# Designing a minibinder for Helicobacter single-stranded DNA-binding protein

The target is single-stranded DNA-binding protein from Helicobacter.

Target sequence: MNQVTLCGNLGRDFDLSYTQNGLPYAKNSLAISKRTTKKEGNETITKDRTDWIPLTIFGRRAEIAHQYFKKGDKFLCNGEIYTSVYSDENGQPKYSWEVLVKNFEFVTSKAKETPNEQNTQPEPEIVYEGTQASQQQIEEMAQIAENAEIPF

Starting binder: SYYYYRNDPLLRGLHNTAEELMKELNELERQAPNGSPEVKRRYKEVDAELYRVAARYAAEVKAREAAQ

Here is the predicted structure of the unmutated complex.
């Protein structure tokens, strides 16, 4: 089983692109923020961390996401983890990974949400660069996404 | 963008429609491994309607931003 469910805030606007066969796809990142509290001696220490999750969506849902969502919007999705191994310019093996989004939901916000929970952190440059996939990776992910579609 | 416009009656209506259509699309996908011709036909109808509703939502947001 390879399934993940994520909720966070989008790191940027979706850009719509197309595979060699004309299948639309959109890439983004998802900021998932977590607060932890740790006791050190007599003090309570609060730490904030943000997990940055690379996302790729294919097909009609990519077009809808591109139309509907902007940077910073709440985004709730499910999908699977995609990994690849490549060699860097020094010949060393490297892993990359991302979430191949299968579906997403339109999140209904409650009226008068507290602004103190708004994620205002900018997407780090290294995360942005890590969401750039080679054409070969895009085509492989596209095949995975199409195999998961309705068989008829 | 959704949170920013949720108190606009037209945008709220379009959002609620898109949410309902997405739920129906997801249900049709759960039925699909052995789906009847009716399931296939309904899936295509819901998918096309969802696209139109999402496109209209985006156009209405753009129009409101231009008027500011």
């Amino acid at each position: 089983m390879n399934q993940v469910t994520l909720c966070g805030n989008l790191g940027r606007d979706f850009d719509l692109s197309y595979t060699q066969n004309g299948l639309p796809y959109a890439k983004n990142s998802l900021a998932i923020s977590k607060r932890t509290t740790k006791k050190e001696g007599n003090e309570t220490i609060t730490k904030d961390r943000t997990d940055w999750i690379p996302l790729t969506i294919f097909g009609r849902r990519a077009e809808i996401a591109h139309q509907y969502f902007k940077k910073g919007d709440k985004f709730l999705c499910n999908g699977e983890i995609y990994t690849s191994v490549y060699s860097d310019e020094n010949g060393q093996p490297k892993y990359s990974w991302e979430v191949l989004v299968k579906n997403f939901e339109f999140v209904t916000s409650k009226a008068k949400e507290t602004p103190n929970e708004q994620n205002t952190q900018p997407e780090p440059e290294i995360v942005y660069e890590g969401t750039q996939a080679s054409q070969q990776q895009i085509e492989e992910m596209a095949q995975i996404a199409e195999n998961a579609e309705i068989p008829f | 963008s959704y949170y920013y416009y949720r108190n606009d009656p037209l945008l709220r209506g379009l959002h609620n429609t898109a949410e309902e259509l997405m739920k129906e699309l997801n249900e049709l996908e759960r039925q699909a491994p052995n789906g009847s011709p009716e399931v296939k036909r309904r899936y295509k109808e819901v998918d096309a309607e969802l696209y139109r509703v999402a496109a209209r939502y985006a156009a209405e947001v753009k129009a409101r931003e231009a008027a500011q």

All structures and binding changes here are computed rather than measured, and reflect how a structure prediction model rates each mutant's interface.

## The binder's loops and helices

What happens when the starting binder takes on S1Y, L25D and N26Q?

Prediction: A large loss. Originally, binder S1 hydrogen-bonds to target D73, L25 grazes target R61, and N26 hydrogen-bonds to target R61, N103 and E105. The mutant cannot be placed reliably on the target, so its contacts cannot identify a culprit. The starting design remains the current lead.

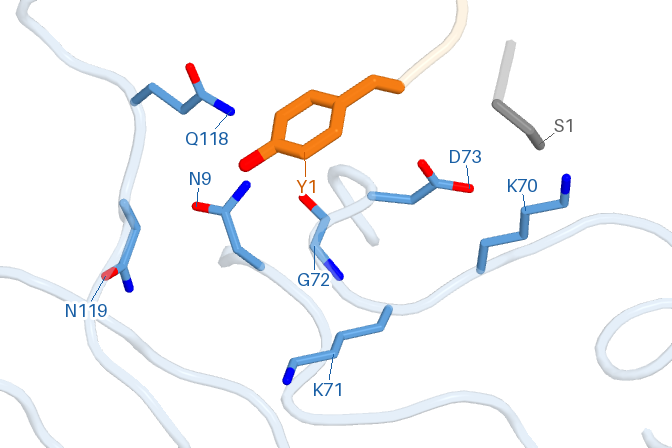
S1Y overlaid on the earlier pose near target K70 and D73, with the old side chain gray, the new one orange and target residues blue. These views use one predicted model apiece and draw its polar contacts as dashes; the description keeps to bonds found in a majority of the models.

How about L25P with Y51L?

Prediction: This pair ranks far worse, with no dependable binding pose. Proline may disrupt the binder's helix 1, while leucine removes the helix 2 ring that rests against target R60 and E63. Either could be responsible.

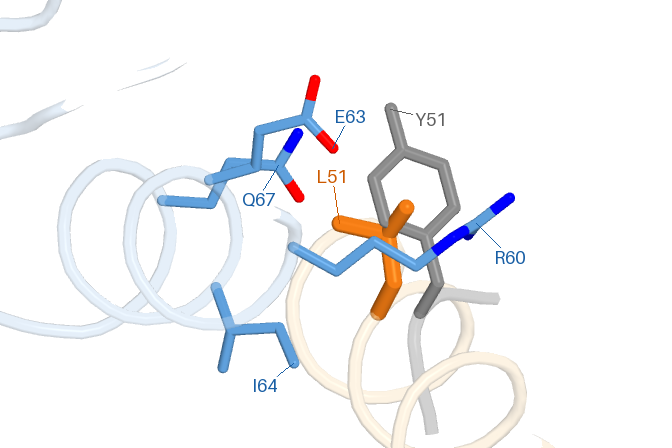
Y51L beside target R60, E63, I64 and Q67.

What do E29F, A48D and A55M do together?

Prediction: The modelled interface improves, and this mutant becomes the current lead. On helix 1, position 29 trades a salt bridge to target R61 for packing against target K102, N103, I150 and F152. On helix 2, D48 pairs with the positive charge of target R60, while position 55 exchanges a backbone hydrogen bond to target Q67 for nonpolar contact with I64. Binder Y43 and Y51 also gain hydrogen bonds to target R61 and E63, respectively. The credit cannot be divided among the substitutions.

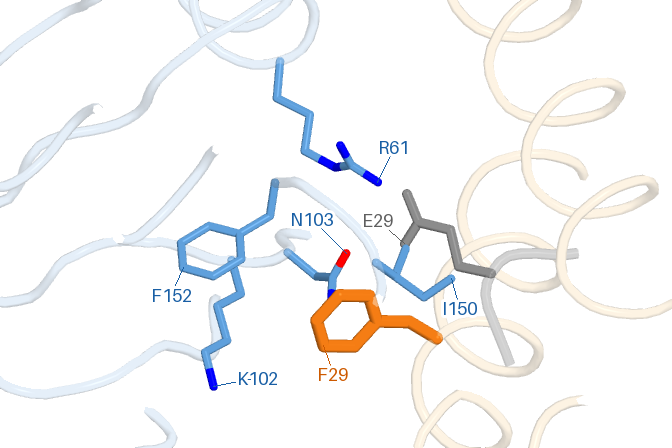
E29F among target R61, K102, N103, I150 and F152.

Does combining P33N with E65L change anything?

Prediction: It is computed to be unfavorable. Loop position 33 only brushes target E149 either way, and position 65 on helix 2 has no stable partner before or after. The cost may be indirect: binder K44 approaches the similarly charged target R60, and binder F29 slips off target N103.

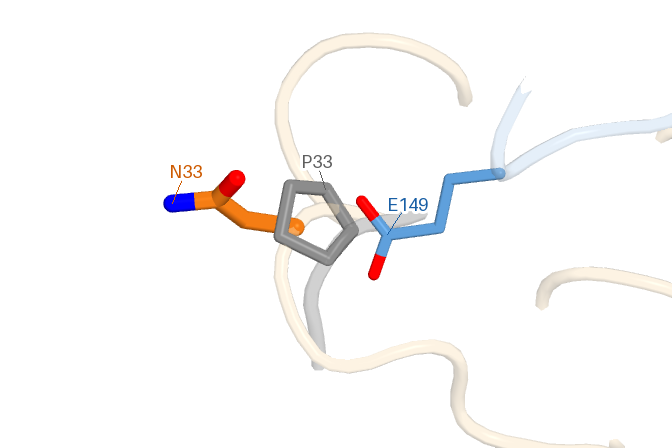
P33N next to target E149.

Where do R6K and Y57W take the design?

Prediction: They are expected to stabilize the complex, and both join the current lead. Loop position 6 gives up its contact with target E113, while W57 on helix 2 lies against target Y68, as tyrosine did. Binder N26 also regains a hydrogen bond to target E105. Tryptophan's broader ring may cover Y68 better, though this pair does not isolate its effect.

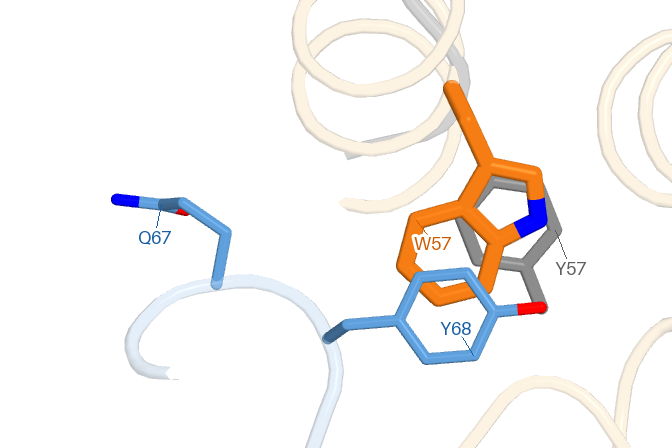
Y57W alongside target Q67 and Y68.

## The target's strand and the binder's N-terminus

What follows from N26L plus A58Q?

Prediction: The modelled interface deteriorates sharply, leaving no trustworthy pose. In the current lead, N26 touches target N103 and hydrogen-bonds to target E105 and the F104 backbone, bonds a leucine side chain cannot make. Glutamine might also crowd the spot where the small binder A58 meets target Q67.

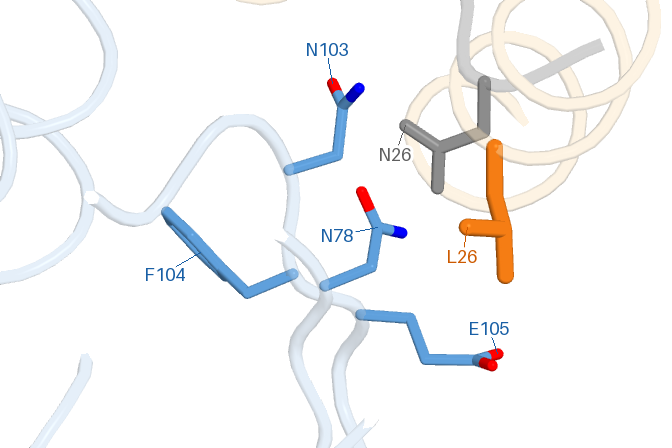
N26L with target N78, N103, F104 and E105.

How does S1I fare alone?

Prediction: It ranks worse. The binder's terminal serine now only skims target Y68, K70 and D73, whereas isoleucine settles against Y68, and binder H15 gains a hydrogen bond to target T108. These added contacts do not explain the decline.

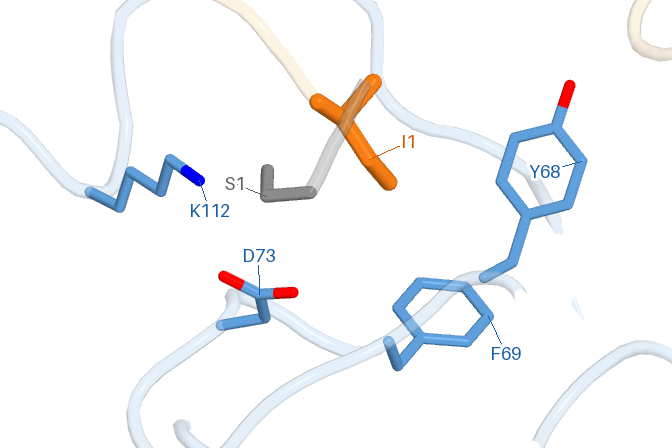
S1I near target Y68, F69, D73 and K112.

What if F29D replaces a ring with a charge?

Prediction: The ranking is essentially unchanged, and the current lead keeps F29. Aspartate gives up packing with target I150 and F152 but forms a salt bridge to target K102 and a hydrogen bond to N103. Polar contacts with this strand appear able to compensate for the lost nonpolar ones.

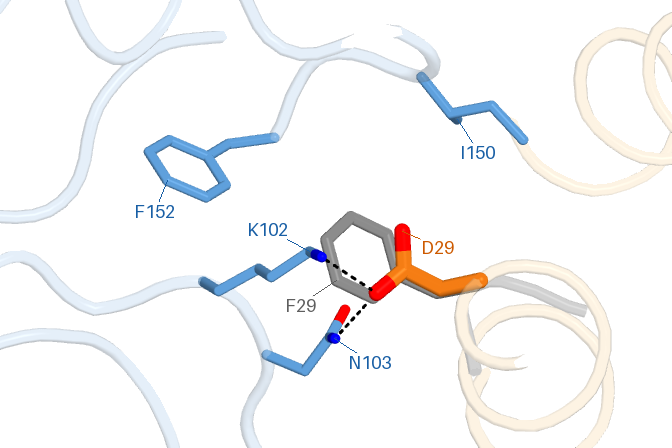
F29D facing target K102, N103, I150 and F152.

And F29M together with L50E?

Prediction: These are expected to destabilize the complex severely. Of the ring's target partners, M29 retains only N103. On helix 2, leucine's packing against target I64 gives way to glancing contact with I64 and F106. Since position 29 tolerates aspartate, a charge beside this greasy patch is a reasonable suspect, but methionine may contribute too.

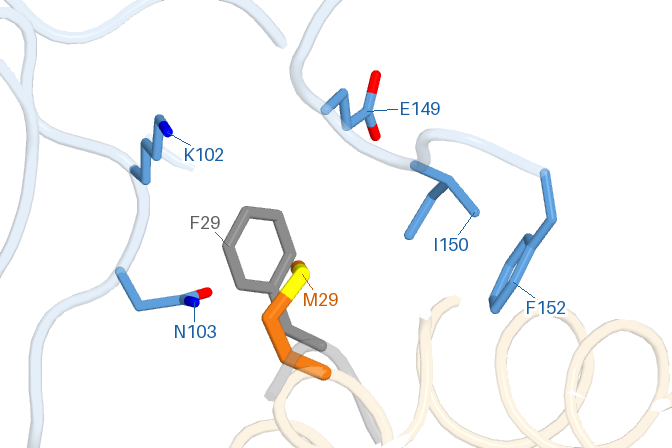
F29M amid target K102, N103, E149, I150 and F152.

What does the similarly sized swap N26D do?

Prediction: The result is a computed loss. D26 hydrogen-bonds to target N78 instead of engaging target N103, E105 and the F104 backbone. Binder D47 also switches its salt bridge from target R60 to R61. Aspartate lacks asparagine's hydrogen-bond donor and may be repelled by E105, suggesting that the neutral amide matters.

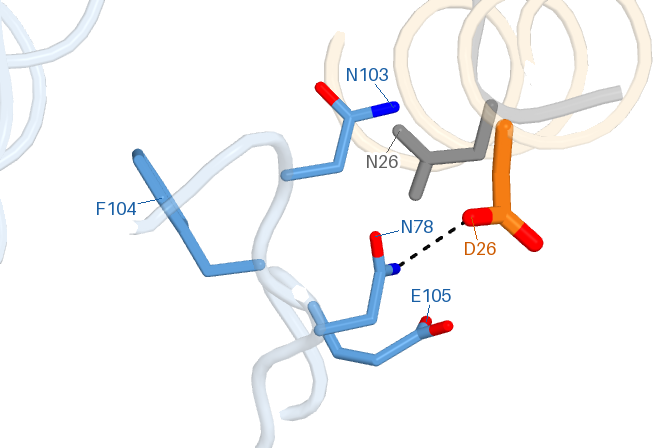
N26D beside target N78, N103, F104 and E105.

## Around the target's R60 to Y68 helix

How does the binder respond to Y3K and L50Q?

Prediction: The modelled interface deteriorates. Loop position 3 makes only faint contacts with either residue. Q50 loosens the packing on target I64, binder M22 loses target F106, and binder K62 loses its hydrogen bond to target Q67. Even an uncharged polar residue may be a poor fit at position 50, although Y3K clouds that inference.

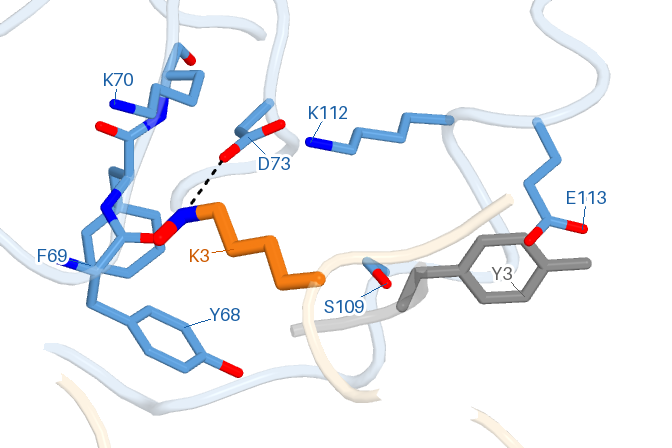
Y3K near target D73, S109, K112 and E113.

What comes of W57M?

Prediction: The mutant ranks far worse. Methionine still touches target Y68, but binder F29 loses target I150 and F152, and binder K62 no longer bonds to target Q67. A broad, rigid ring may seat the whole binder in a way that a flexible chain cannot.

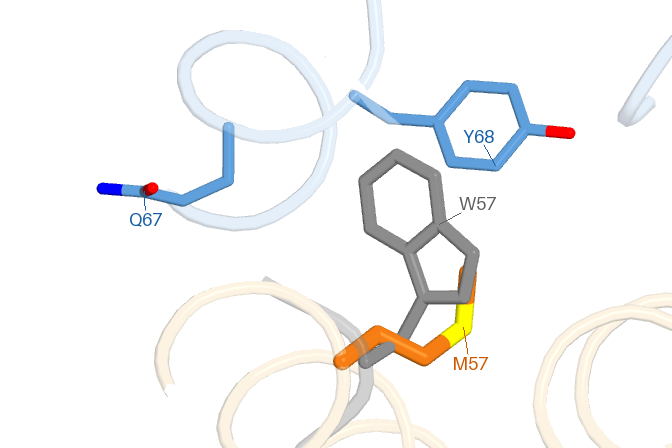
W57M next to target Q67 and Y68.

What about a longer side chain on helix 1, with A18M?

Prediction: The substitution is computed to be favorable and enters the current lead. Alanine reaches only target F106, whereas methionine spans F106 and Y68, probably filling nonpolar space between the rings. The gain comes even though binder D47 loses its salt bridge to target R60.

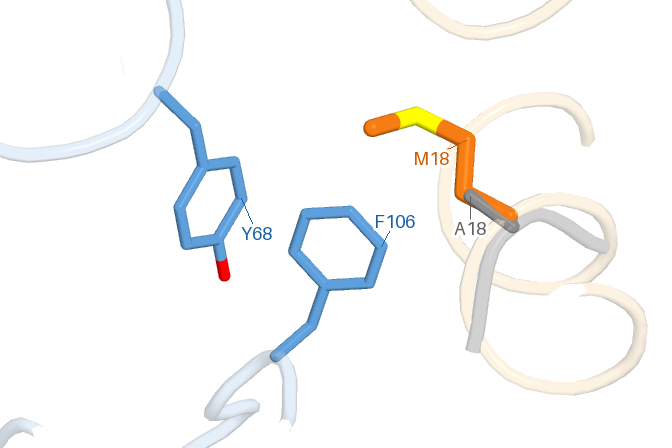
A18M with target Y68 and F106.

How does Y51D play out on helix 2?

Prediction: A large predicted loss follows, and the binder's placement becomes uncertain. Tyrosine lies across target R60, E63 and I64 and hydrogen-bonds to E63. Aspartate is too short to cover that surface and would probably put like charges together at E63.

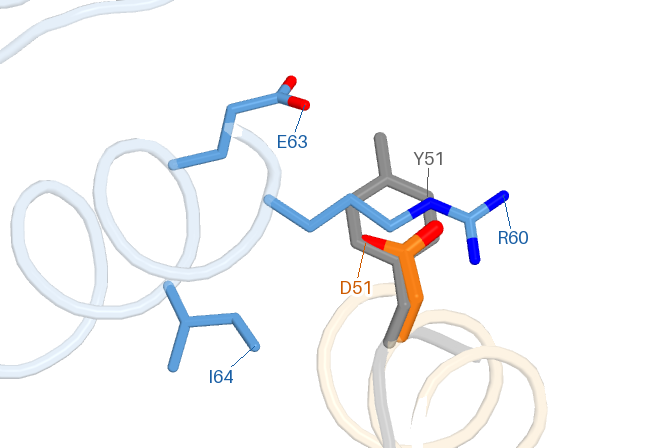
Y51D overlaid on the earlier pose beside target R60, E63 and I64.

## The binder's loops and helix 2

What is the effect of Y3L, P33F and D47P?

Prediction: The trio is computed to be strongly unfavorable. L3 largely loses tyrosine's contact with target E113. F33 gains packing on target P151 and F152, but binder F29 leaves target N103 and I150, and binder N26 loses its bond to the target F104 backbone. Position 47 hardly contacts the target either way, yet proline there may distort helix 2.

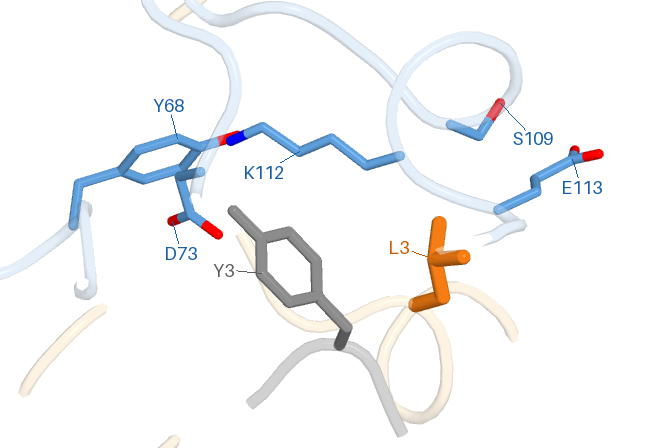
Y3L near target Y68, D73, S109, K112 and E113.

Where does a mutant with Y2L, Y43I and M55Y land?

Prediction: It ranks far below the current lead. L2 adds a backbone hydrogen bond to target Y68, but I43 trades tyrosine's bond to target R61 and packing on I150 for contact with P151. Y55 loses methionine's hold on target I64, and binder N26 and F29 shed some contacts too. The helix 2 substitutions look the likelier cause, though neither is tested alone.

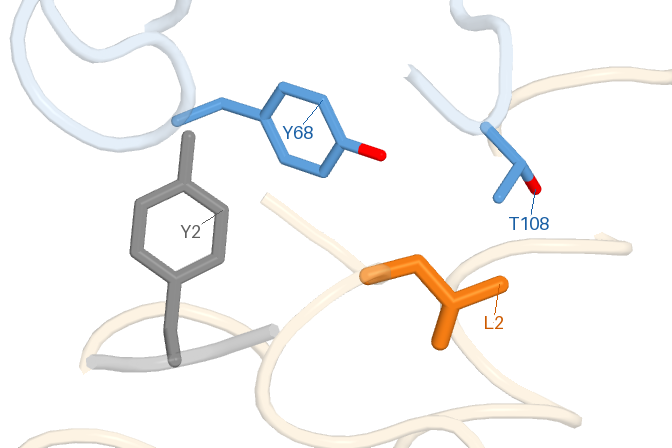
Y2L beside target Y68 and T108, with the old binder overlaid on the new pose.

## What this target wants from a binder

The best design carries R6K, A18M, E29F, A48D, A55M and Y57W. It ranks far better than the start, and its interface is predicted with confidence.

Final binder: SYYYYKNDPLLRGLHNTMEELMKELNELFRQAPNGSPEVKRRYKEVDDELYRVAMRWAAEVKAREAAQ

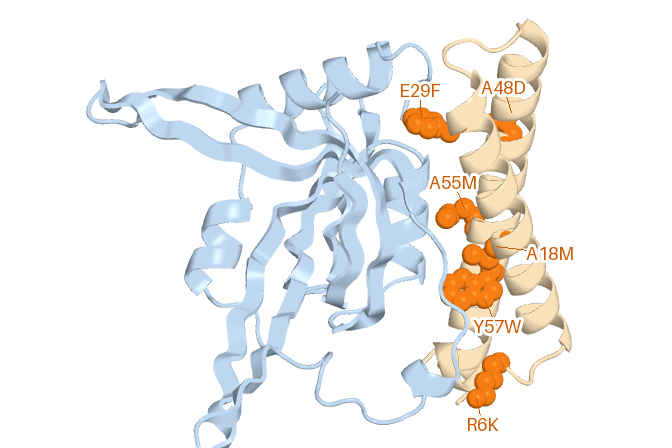
The final complex, with the target pale blue, the binder pale orange and side chains that differ from the start as orange spheres.

The predictions favor nonpolar coverage of target I64, Y68 and F106. On the binder, that means methionine at 18, an aromatic ring such as tryptophan at 57, and tyrosine at 51, which also hydrogen-bonds to target E63. Single substitutions support each choice. Binder L50 and M55 appear to suit I64, though their evidence comes from combined changes.

Along the target's K102 to E105 stretch, the model prefers asparagine at binder position 26, while position 29 accepts either phenylalanine's packing or aspartate's polar bonds. Binder Y43 and D48 offer plausible partners for target R61 and R60, without being isolated.

The predictions argue against aspartate at 26 or 51 and methionine at 57, and more tentatively against polar residues at 50 and prolines within the helices. Extra contacts from the binder's N-terminus do not by themselves promise a predicted gain.